# Fitting a minibinder to a helical surface of a Fusobacterium protein

A binder lying along a helix must cover exposed greasy side chains without burying their polar neighbours unpaired. This site, on a cyclic nucleotide-binding domain-containing protein from Fusobacterium, posed that problem, with aromatic and aliphatic groups interspersed among arginines, lysines and asparagines.

Target sequence: MKEIITIDETLKKKIAVFGALTRDEITELLGYMERREYQAGEKIFLQNSSPENIYIVETGEVDFIYNGKKENYLLKKYTVGDCFGEIALLGIISNFGDCIAKDKISLLQLSKFSFHKLSKENNKLFTKLLFNITREICRYNYNLTNNFIEKLEKNIV

Starting minibinder, 93 residues: GDDDLFLKFIEVALMLILMNKGFQFPIFSADDDKIKKAYKKYLKALKDFADSPDFDDDDDEIIKVLKKLLEAVIELLEAIKEFYKKNKDKKSQ

Computed backbone of the complex, before any changes:
């Protein structure tokens, strides 16, 4: 028997990839997802592993770490409402780093199987989700590029 | 149709993933006017897409924004490729 996932309105507002979805659309999308808890220090996925899910942080924090030859680099922290794992899954490439639970966390997970199933069973909802994911990637790339351009223009000789 | 729009979203997502990887590791610090211009076009296209209205039934407007972003990414990748080719030739000399 599949658990019915519900989320409150505060969390709904923080999940950018649910943007402009109706209440019924969110309920349907959650029907394709699973909730999973992780303990502090538990590894959600490892660097160079195959992508398995798209993740949304329901509670707690996740560290994204690149393990280099000499040292490890904290690349990003994910907090409530953030989406991660989408880049490797959409790109069909290995995970770039480790994602590790910083504290006790709860994640909403959309498996690669359920992602494909959604695309076949409700293409309109899937397209809305994919549009939202792409827009968030654009926002991230905009900020990186803008900061880079500002550094170049402010690199006063 | 819907299949065409889906493919455009996938294509854009893949190109953005590539740009993110390229930006993250090979840092372009050269004062090159062609690269600077291409980066500013890319920045504008990213902002236009990021600020686009929510997805709805106006597929033609979304496709237009996606096409402009893809064009900007291609121009930027070409400028980067030309820059590396030019600098490889300088290294060889």
């Amino acid at each position: 028997m599949k658990e019915i996932i519900t989320i409150d309105e505060t969390l709904k507002k923080k999940i950018a990839v649910f943007g402009a979805l109706t209440r019924d659309e969110i309920t349907e999308l959650l029907g394709y997802m699973e909730r999973r808890e992780y303990q502090a220090g538990e590894k959600i996925f490892l660097q160079n592993s195959s992508p398995e899910n798209i993740y949304i942080v329901e509670t707690g924090e996740v560290d994204f770490i690149y393990n280099g030859k000499k040292e490890n680099y904290l690349l990003k922290k994910y907090t409530v409402g953030d989406c991660f794992g989408e880049i490797a899954l959409l790109g069909i490439i290995s995970n770039f780093g480790d994602c590790i639970a910083k504290d006790k966390i709860s994640l909403l997970q959309l498996s690669k199987f359920s992602f494909h199933k959604l695309s076949k069973e409700n293409n309109k909802l899937f397209t809305k989700l994919l549009f939202n994911i792409t827009r968030e990637i654009c926002r991230y790339n905009y900020n990186l590029t803008n900061n880079f351009i500002e550094k170049l223009e402010k690199n006063i000789v | 149709g819907d299949d065409d729009l889906f493919l455009k979203f996938i294509e854009v997502a893949l190109m953005l993933i590539l740009m993110n990887k390229g930006f993250q590791f090979p840092i372009f610090s050269a004062d090159d006017d062609k690269i600077k211009k291409a980066y500013k076009k890319y920045l504008k296209a990213l902002k236009d897409f990021a600020d686009s209205p929510d997805f709805d039934d106006d597929d033609d407007e979304i496709i237009k924004v996606l096409k402009k972003l893809l064009e900007a990414v291609i121009e930027l990748l070409e400028a980067i490729k030309e820059f590396y080719k030019k600098n490889k030739d300088k290294k060889s000399q």

All structures and binding effects described here were computed, and none was measured. Each round changed the binder and compared it with the reference, the best design up to that point.

## Round 1

Binder phenylalanine 6 was changed to leucine, lysine 40 to glutamate and tyrosine 42 to methionine. Phe6, in helix 1, had rested against target Phe126 and Leu130. In helix 2, Lys40 had formed a salt bridge with target Glu153, and Tyr42 had touched target Thr145.

Predicted binding was far weaker, and the starting design remained the reference. The model found no reliable placement for the variant. Two lost rings and a possible repulsion from Glu153 were all plausible causes.

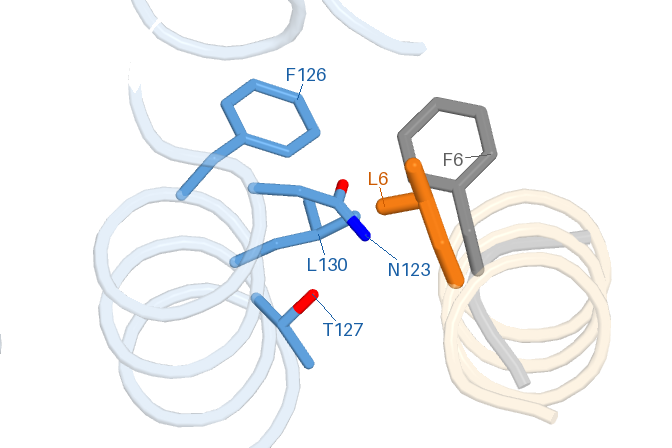
Binder phenylalanine 6 (old side chain, gray) to leucine (new, orange), with target Asn123, Phe126, Thr127 and Leu130 in blue. Dashes in these pictures mark polar contacts in a single prediction; the text counts only contacts that most of the models share.

## Round 2

Phenylalanine 23 in helix 1, which had lain against target Leu144, Thr145 and Phe148, was changed to leucine.

Computed binding went down, so the change was dropped. Again no dependable complex emerged. Leucine kept the hydrophobic character, which suggested that the ring's reach or flat shape mattered.

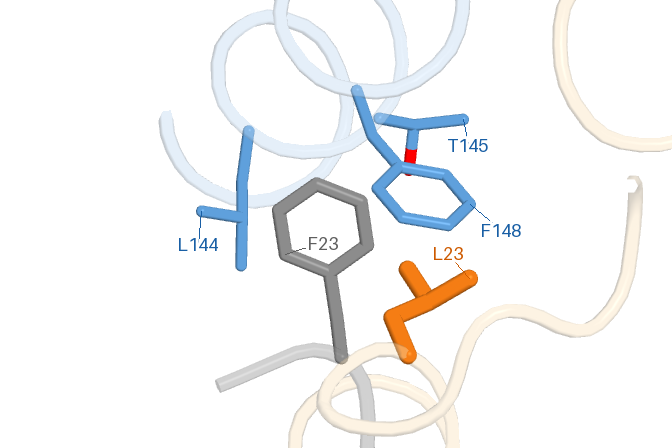
Phenylalanine 23 to leucine, beside target Leu144, Thr145 and Phe148.

## Round 3

Isoleucine 10, a helix 1 neighbour of target Leu130, was changed to tyrosine.

Predicted binding was essentially unchanged, and the reference stood. The tyrosine touched target Leu90 as well as Leu130 and hydrogen-bonded to the Leu90 backbone, while binder Leu16 gained a backbone hydrogen bond to target Asn141. The added bonds may only have repaid the cost of shedding water.

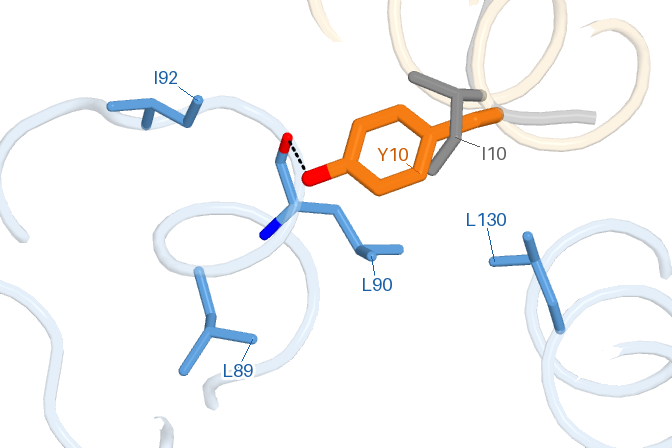
Isoleucine 10 to tyrosine, with target Leu89, Leu90, Ile92 and Leu130.

## Round 4

In helix 2, tyrosine 39 was changed to serine and alanine 50 to isoleucine. Tyr39 had covered target Phe148 and Ile149; Ala50 had touched target Arg139 and hydrogen-bonded to it through the backbone.

By the model, this variant was more likely to bind, and it became the reference. Ser39 kept only Phe148. Ile50 lost the hydrogen bond but reached target Cys138, Arg139 and Tyr142. Binder Lys36 now met target Leu152, and binder Lys40 and Leu43 met target Ile149. Filling space at 50 and removing bulk at 39 may together have seated the helix better.

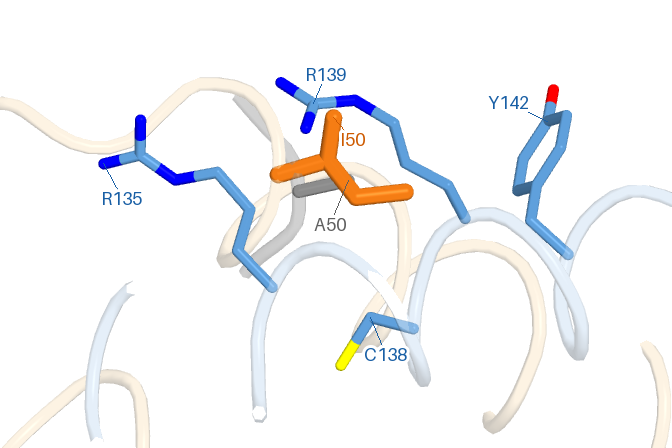
Alanine 50 to isoleucine, among target Arg135, Cys138, Arg139 and Tyr142.

## Round 5

Lysine 36 was changed to glutamate and phenylalanine 49 to glutamine, both in helix 2. Lys36 had leaned on target Leu152, and Phe49 on target Phe131, Thr134, Arg135 and Cys138.

Computed binding fell sharply, and both changes were discarded. No trustworthy arrangement was found. An amide would be a poor cover for that largely nonpolar patch, but the charge reversal could also have contributed.

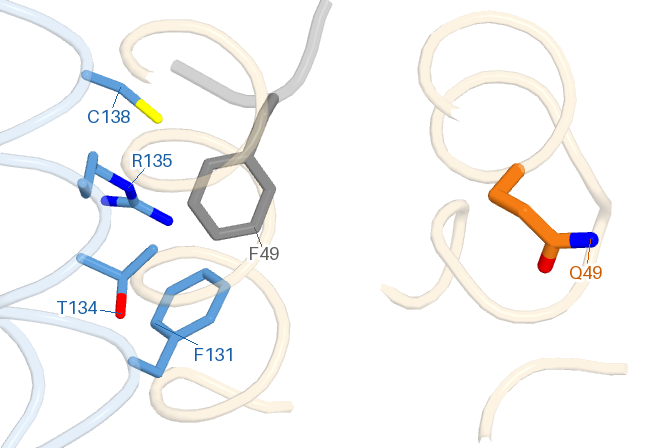
Phenylalanine 49 to glutamine, overlaid on the earlier design's pose, with target Phe131, Thr134, Arg135 and Cys138.

## Round 6

In the loop after helix 2, serine 52 was changed to isoleucine and proline 53 to aspartate. Each had made a backbone hydrogen bond with target Arg135.

The variant was about as likely to bind, by the model, and was not kept. Ile52 retained its bond and added target Phe131, whereas Asp53 made no lasting contact. Helix 2 lost contacts with target Tyr142, Ile149 and Leu152, so gains and losses perhaps cancelled.

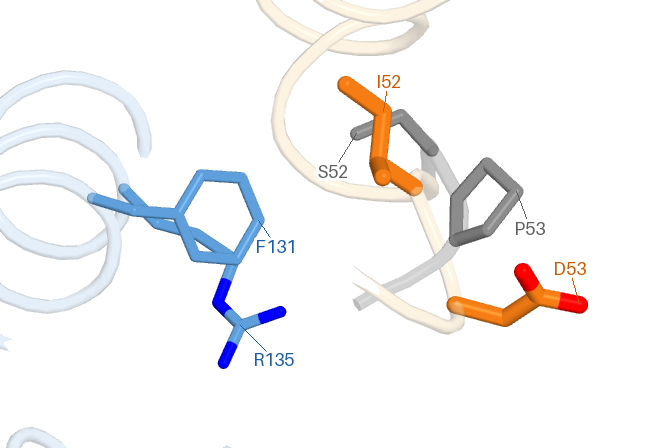
Serine 52 to isoleucine and proline 53 to aspartate, near target Phe131 and Arg135.

## Round 7

Isoleucine 17 was changed to leucine and leucine 43 to phenylalanine. From helix 1, Ile17 had touched target Ile87, Leu90 and Gly91; from helix 2, Leu43 had touched target Tyr142, Thr145, Asn146 and Ile149.

Predicted binding was weaker, leaving the reference in place. Leu17 held only Ile87, and Phe43 lost Ile149. Binder Phe25 and Phe28 found new contacts, but binder Phe9, Lys36 and Lys40 each gave one up. Either new shape may have disturbed the fit.

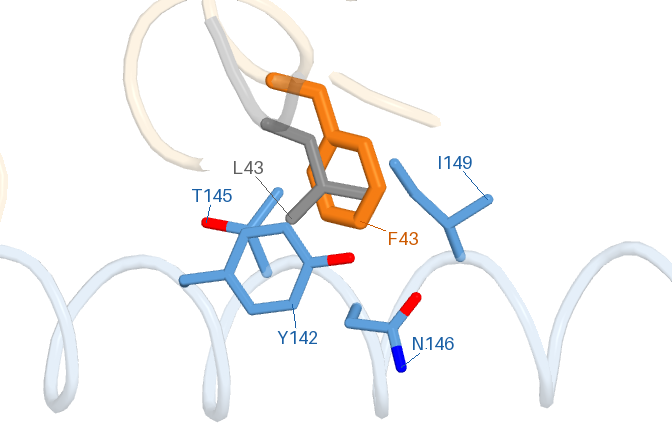
Leucine 43 to phenylalanine, against target Tyr142, Thr145, Asn146 and Ile149.

## Round 8

Proline 26 was changed to leucine and isoleucine 50 to leucine. Pro26, in helix 1, had no consistent partner, while Ile50 had met target Cys138, Arg139 and Tyr142.

Computed binding went up, and the pair was carried forward. Leu26 reached target Phe148, Leu50 kept the same partners, and binder Ile17 gained target Ile137. Replacing proline could have both steadied the helix and covered more of the Phe148 ring.

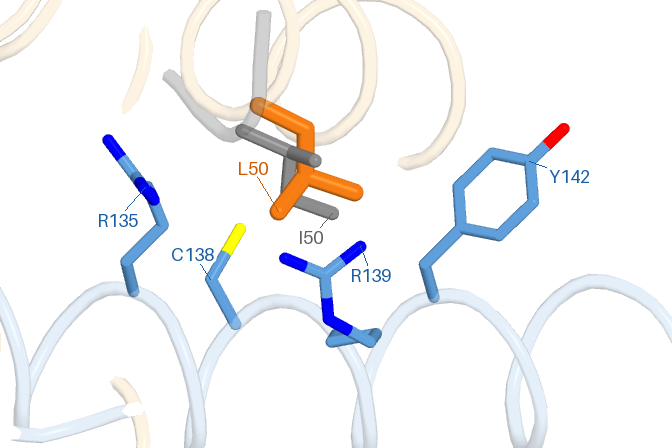
Isoleucine 50 to leucine, with target Arg135, Cys138, Arg139 and Tyr142.

## Round 9

Leucine 26, which had touched target Phe148, was changed to valine, and phenylalanine 55 to tyrosine. Phe55, in the loop, had lain on target Thr127, Lys128 and Phe131.

The model made this variant much less likely to bind, and it was set aside. Val26 lost steady contact, while Tyr55 kept its neighbours. Binder Gln24 gained target Leu144, but binder Ile17 lost target Ile137 and binder Asn20 lost its hydrogen bond to target Asn141. Valine was probably too short, although a cost from the new hydroxyl could not be excluded.

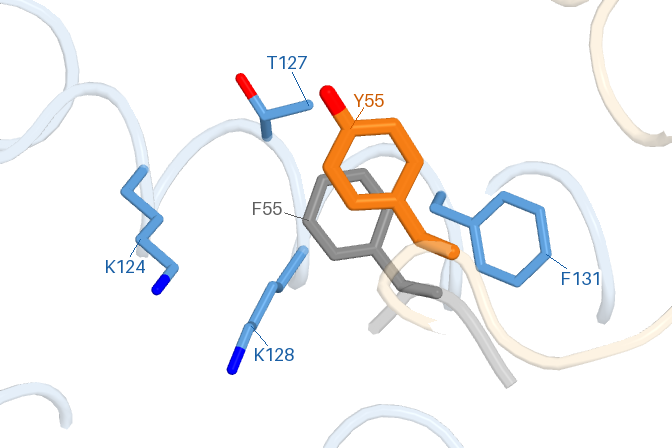
Phenylalanine 55 to tyrosine, beside target Lys124, Thr127, Lys128 and Phe131.

## Round 10

Phenylalanine 9 in helix 1 was changed to leucine. Its ring had contacted target Thr127, Leu130 and Phe131.

Predicted binding was stronger, giving a new reference. Leu9 kept Leu130 and Phe131 and exchanged Thr127 for target Thr134. The smaller, branched side chain presumably nested more comfortably between turns of the target helix.

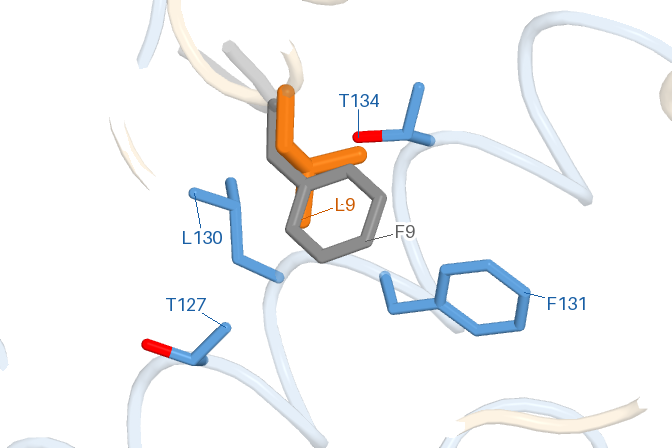
Phenylalanine 9 to leucine, with target Thr127, Leu130, Phe131 and Thr134.

## Round 11

Asparagine 20 was changed to isoleucine, isoleucine 27 to leucine and leucine 43 to arginine. In helix 1, Asn20 had touched target Tyr140 and hydrogen-bonded to target Asn141, while Ile27 had no regular partner. Leu43 had met target Tyr142, Thr145, Asn146 and Ile149.

Computed binding rose, and all three changes entered the reference. Ile20 lay against Tyr140 and Asn141, and Leu27 grazed target Phe148. Arg43 gave up Thr145 but kept the others and hydrogen-bonded to Asn146. Binder Leu16 and Tyr42 also closed on Asn141, and at Phe148 binder Leu26 gained contact as Phe28 lost it. Arginine's greasy stem and polar tip seemed suited to this mixed patch, though no change was tested alone.

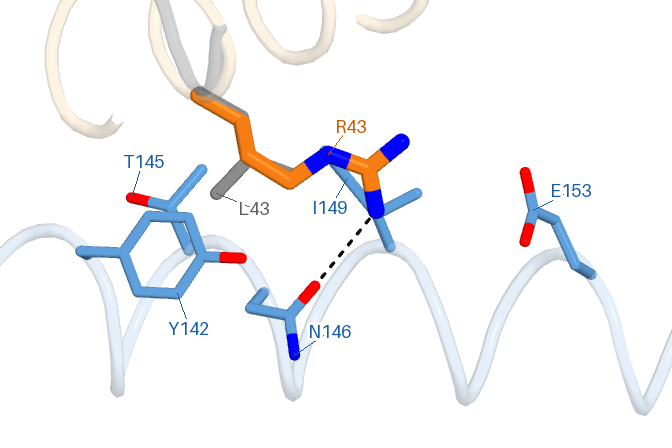
Leucine 43 to arginine, with target Tyr142, Thr145, Asn146, Ile149 and Glu153.

## Round 12

Leucine 50, in contact with target Cys138, Arg139 and Tyr142, was changed back to isoleucine.

Computed binding hardly moved, so leucine stayed. Isoleucine touched the same residues. The position apparently accepted either isomer, hinting that the gain in round 8 had come mainly from Leu26.

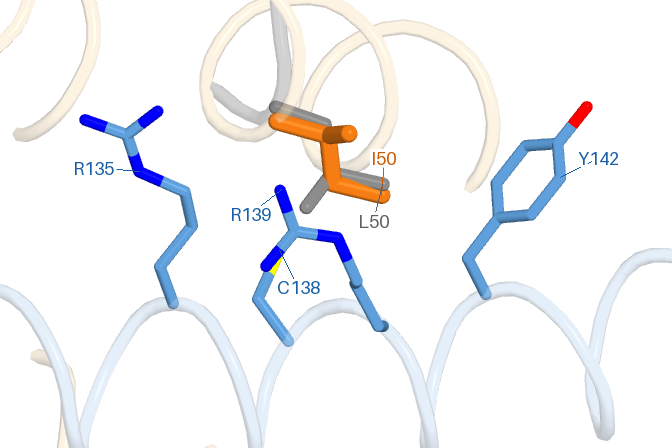
Leucine 50 to isoleucine, among target Arg135, Cys138, Arg139 and Tyr142.

## Round 13

Phenylalanine 23 was changed to leucine and phenylalanine 49 to histidine. Phe23 had bridged target Leu144 and Phe148; Phe49 had covered target Phe131, Thr134, Arg135 and Cys138.

By the model, the variant was less likely to bind, and neither change survived. Leu23 missed Phe148. His49 lost Thr134 and met Arg135 through a backbone hydrogen bond, while binder Ser52 and Pro53 also bonded to that arginine. These bonds seemingly could not replace the lost packing, though Leu23 alone, given round 2, might explain the decline.

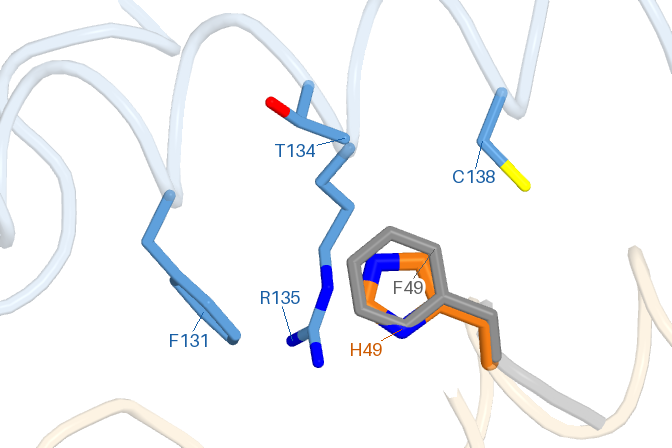
Phenylalanine 49 to histidine, with target Phe131, Thr134, Arg135 and Cys138.

## Round 14

Leucine 5 was changed to isoleucine, isoleucine 10 to tyrosine and isoleucine 35 to valine. Leu5 in helix 1 and Ile35 in helix 2 had no persistent contacts, and Ile10 had only brushed target Leu130.

Predicted binding stayed about level, and the reference was retained. Ile5 skimmed target Thr127, Tyr10 settled on Leu130, Val35 remained unengaged, and binder Lys21 reached target Ile93. These positions probably lay too near the margin to matter much.

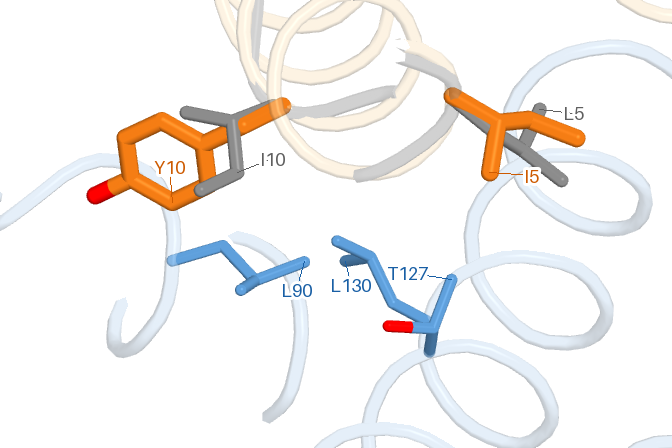
Isoleucine 10 to tyrosine and leucine 5 to isoleucine, near target Leu90, Thr127 and Leu130.

## Round 15

Leucine 16 in helix 1 was changed to isoleucine. It had touched target Ile137, Cys138 and Asn141, with a backbone hydrogen bond to the last.

Computed binding dropped steeply, and leucine was kept. Ile16 lost Asn141 entirely. Binder Phe23, Leu26 and Ser39 lost contacts, while binder Phe28, Arg43 and Leu50 gained others. Branching closer to the backbone may have shifted the whole fit.

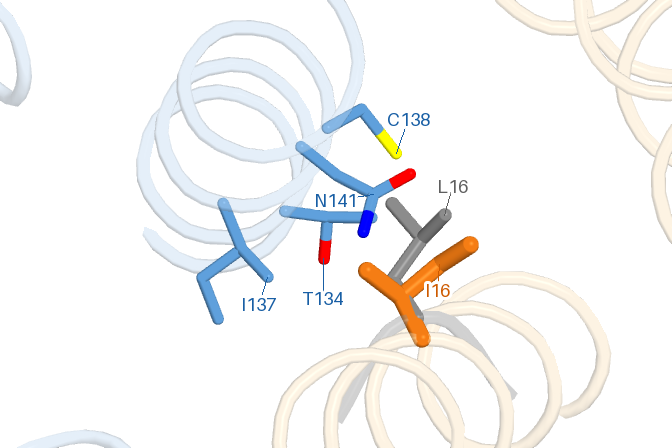
Leucine 16 to isoleucine, against target Thr134, Ile137, Cys138 and Asn141.

## What the target wants

The best design came from round 11. It carried Leu9, Ile20, Leu26, Leu27, Ser39, Arg43 and Leu50, and its confidently modelled complex had far stronger predicted binding than the start.

Final sequence: GDDDLFLKLIEVALMLILMIKGFQFLLFSADDDKIKKASKKYRKALKDFLDSPDFDDDDDEIIKVLKKLLEAVIELLEAIKEFYKKNKDKKSQ

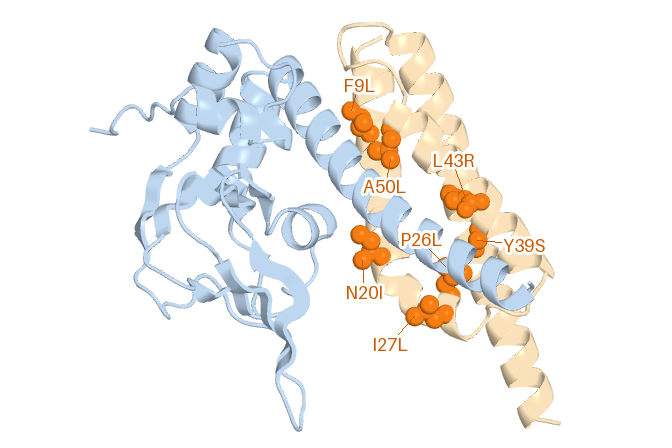
The final complex, with the target pale blue, the binder pale orange and side chains that differ from the start as orange spheres.

The predictions favored two binder helices laying well-fitted hydrophobic groups along the target from Phe126 to Leu152. Single changes gave the firmest preferences: leucine at binder position 9 against target Leu130, Phe131 and Thr134; leucine at 16 beside target Ile137, Cys138 and Asn141; and phenylalanine at 23 over target Leu144 and Phe148. Position 50 took leucine or isoleucine, and tyrosine at 10 brought no benefit.

Combined changes more tentatively favored isoleucine at binder positions 17 and 20, leucine at 26, a small residue at 39, arginine at 43 to pair with target Asn146, and phenylalanine at 6, 49 and 55. At the rim, binder Asp54 and Asp56 supplied salt bridges to target Arg135 and Lys128.

The predictions argued against isoleucine at 16, leucine at 23 and, less certainly, valine at 26, polar groups at 49 and glutamate at 36 or 40. Side-chain shape appeared to matter more than simply adding bulk or hydrogen bonds.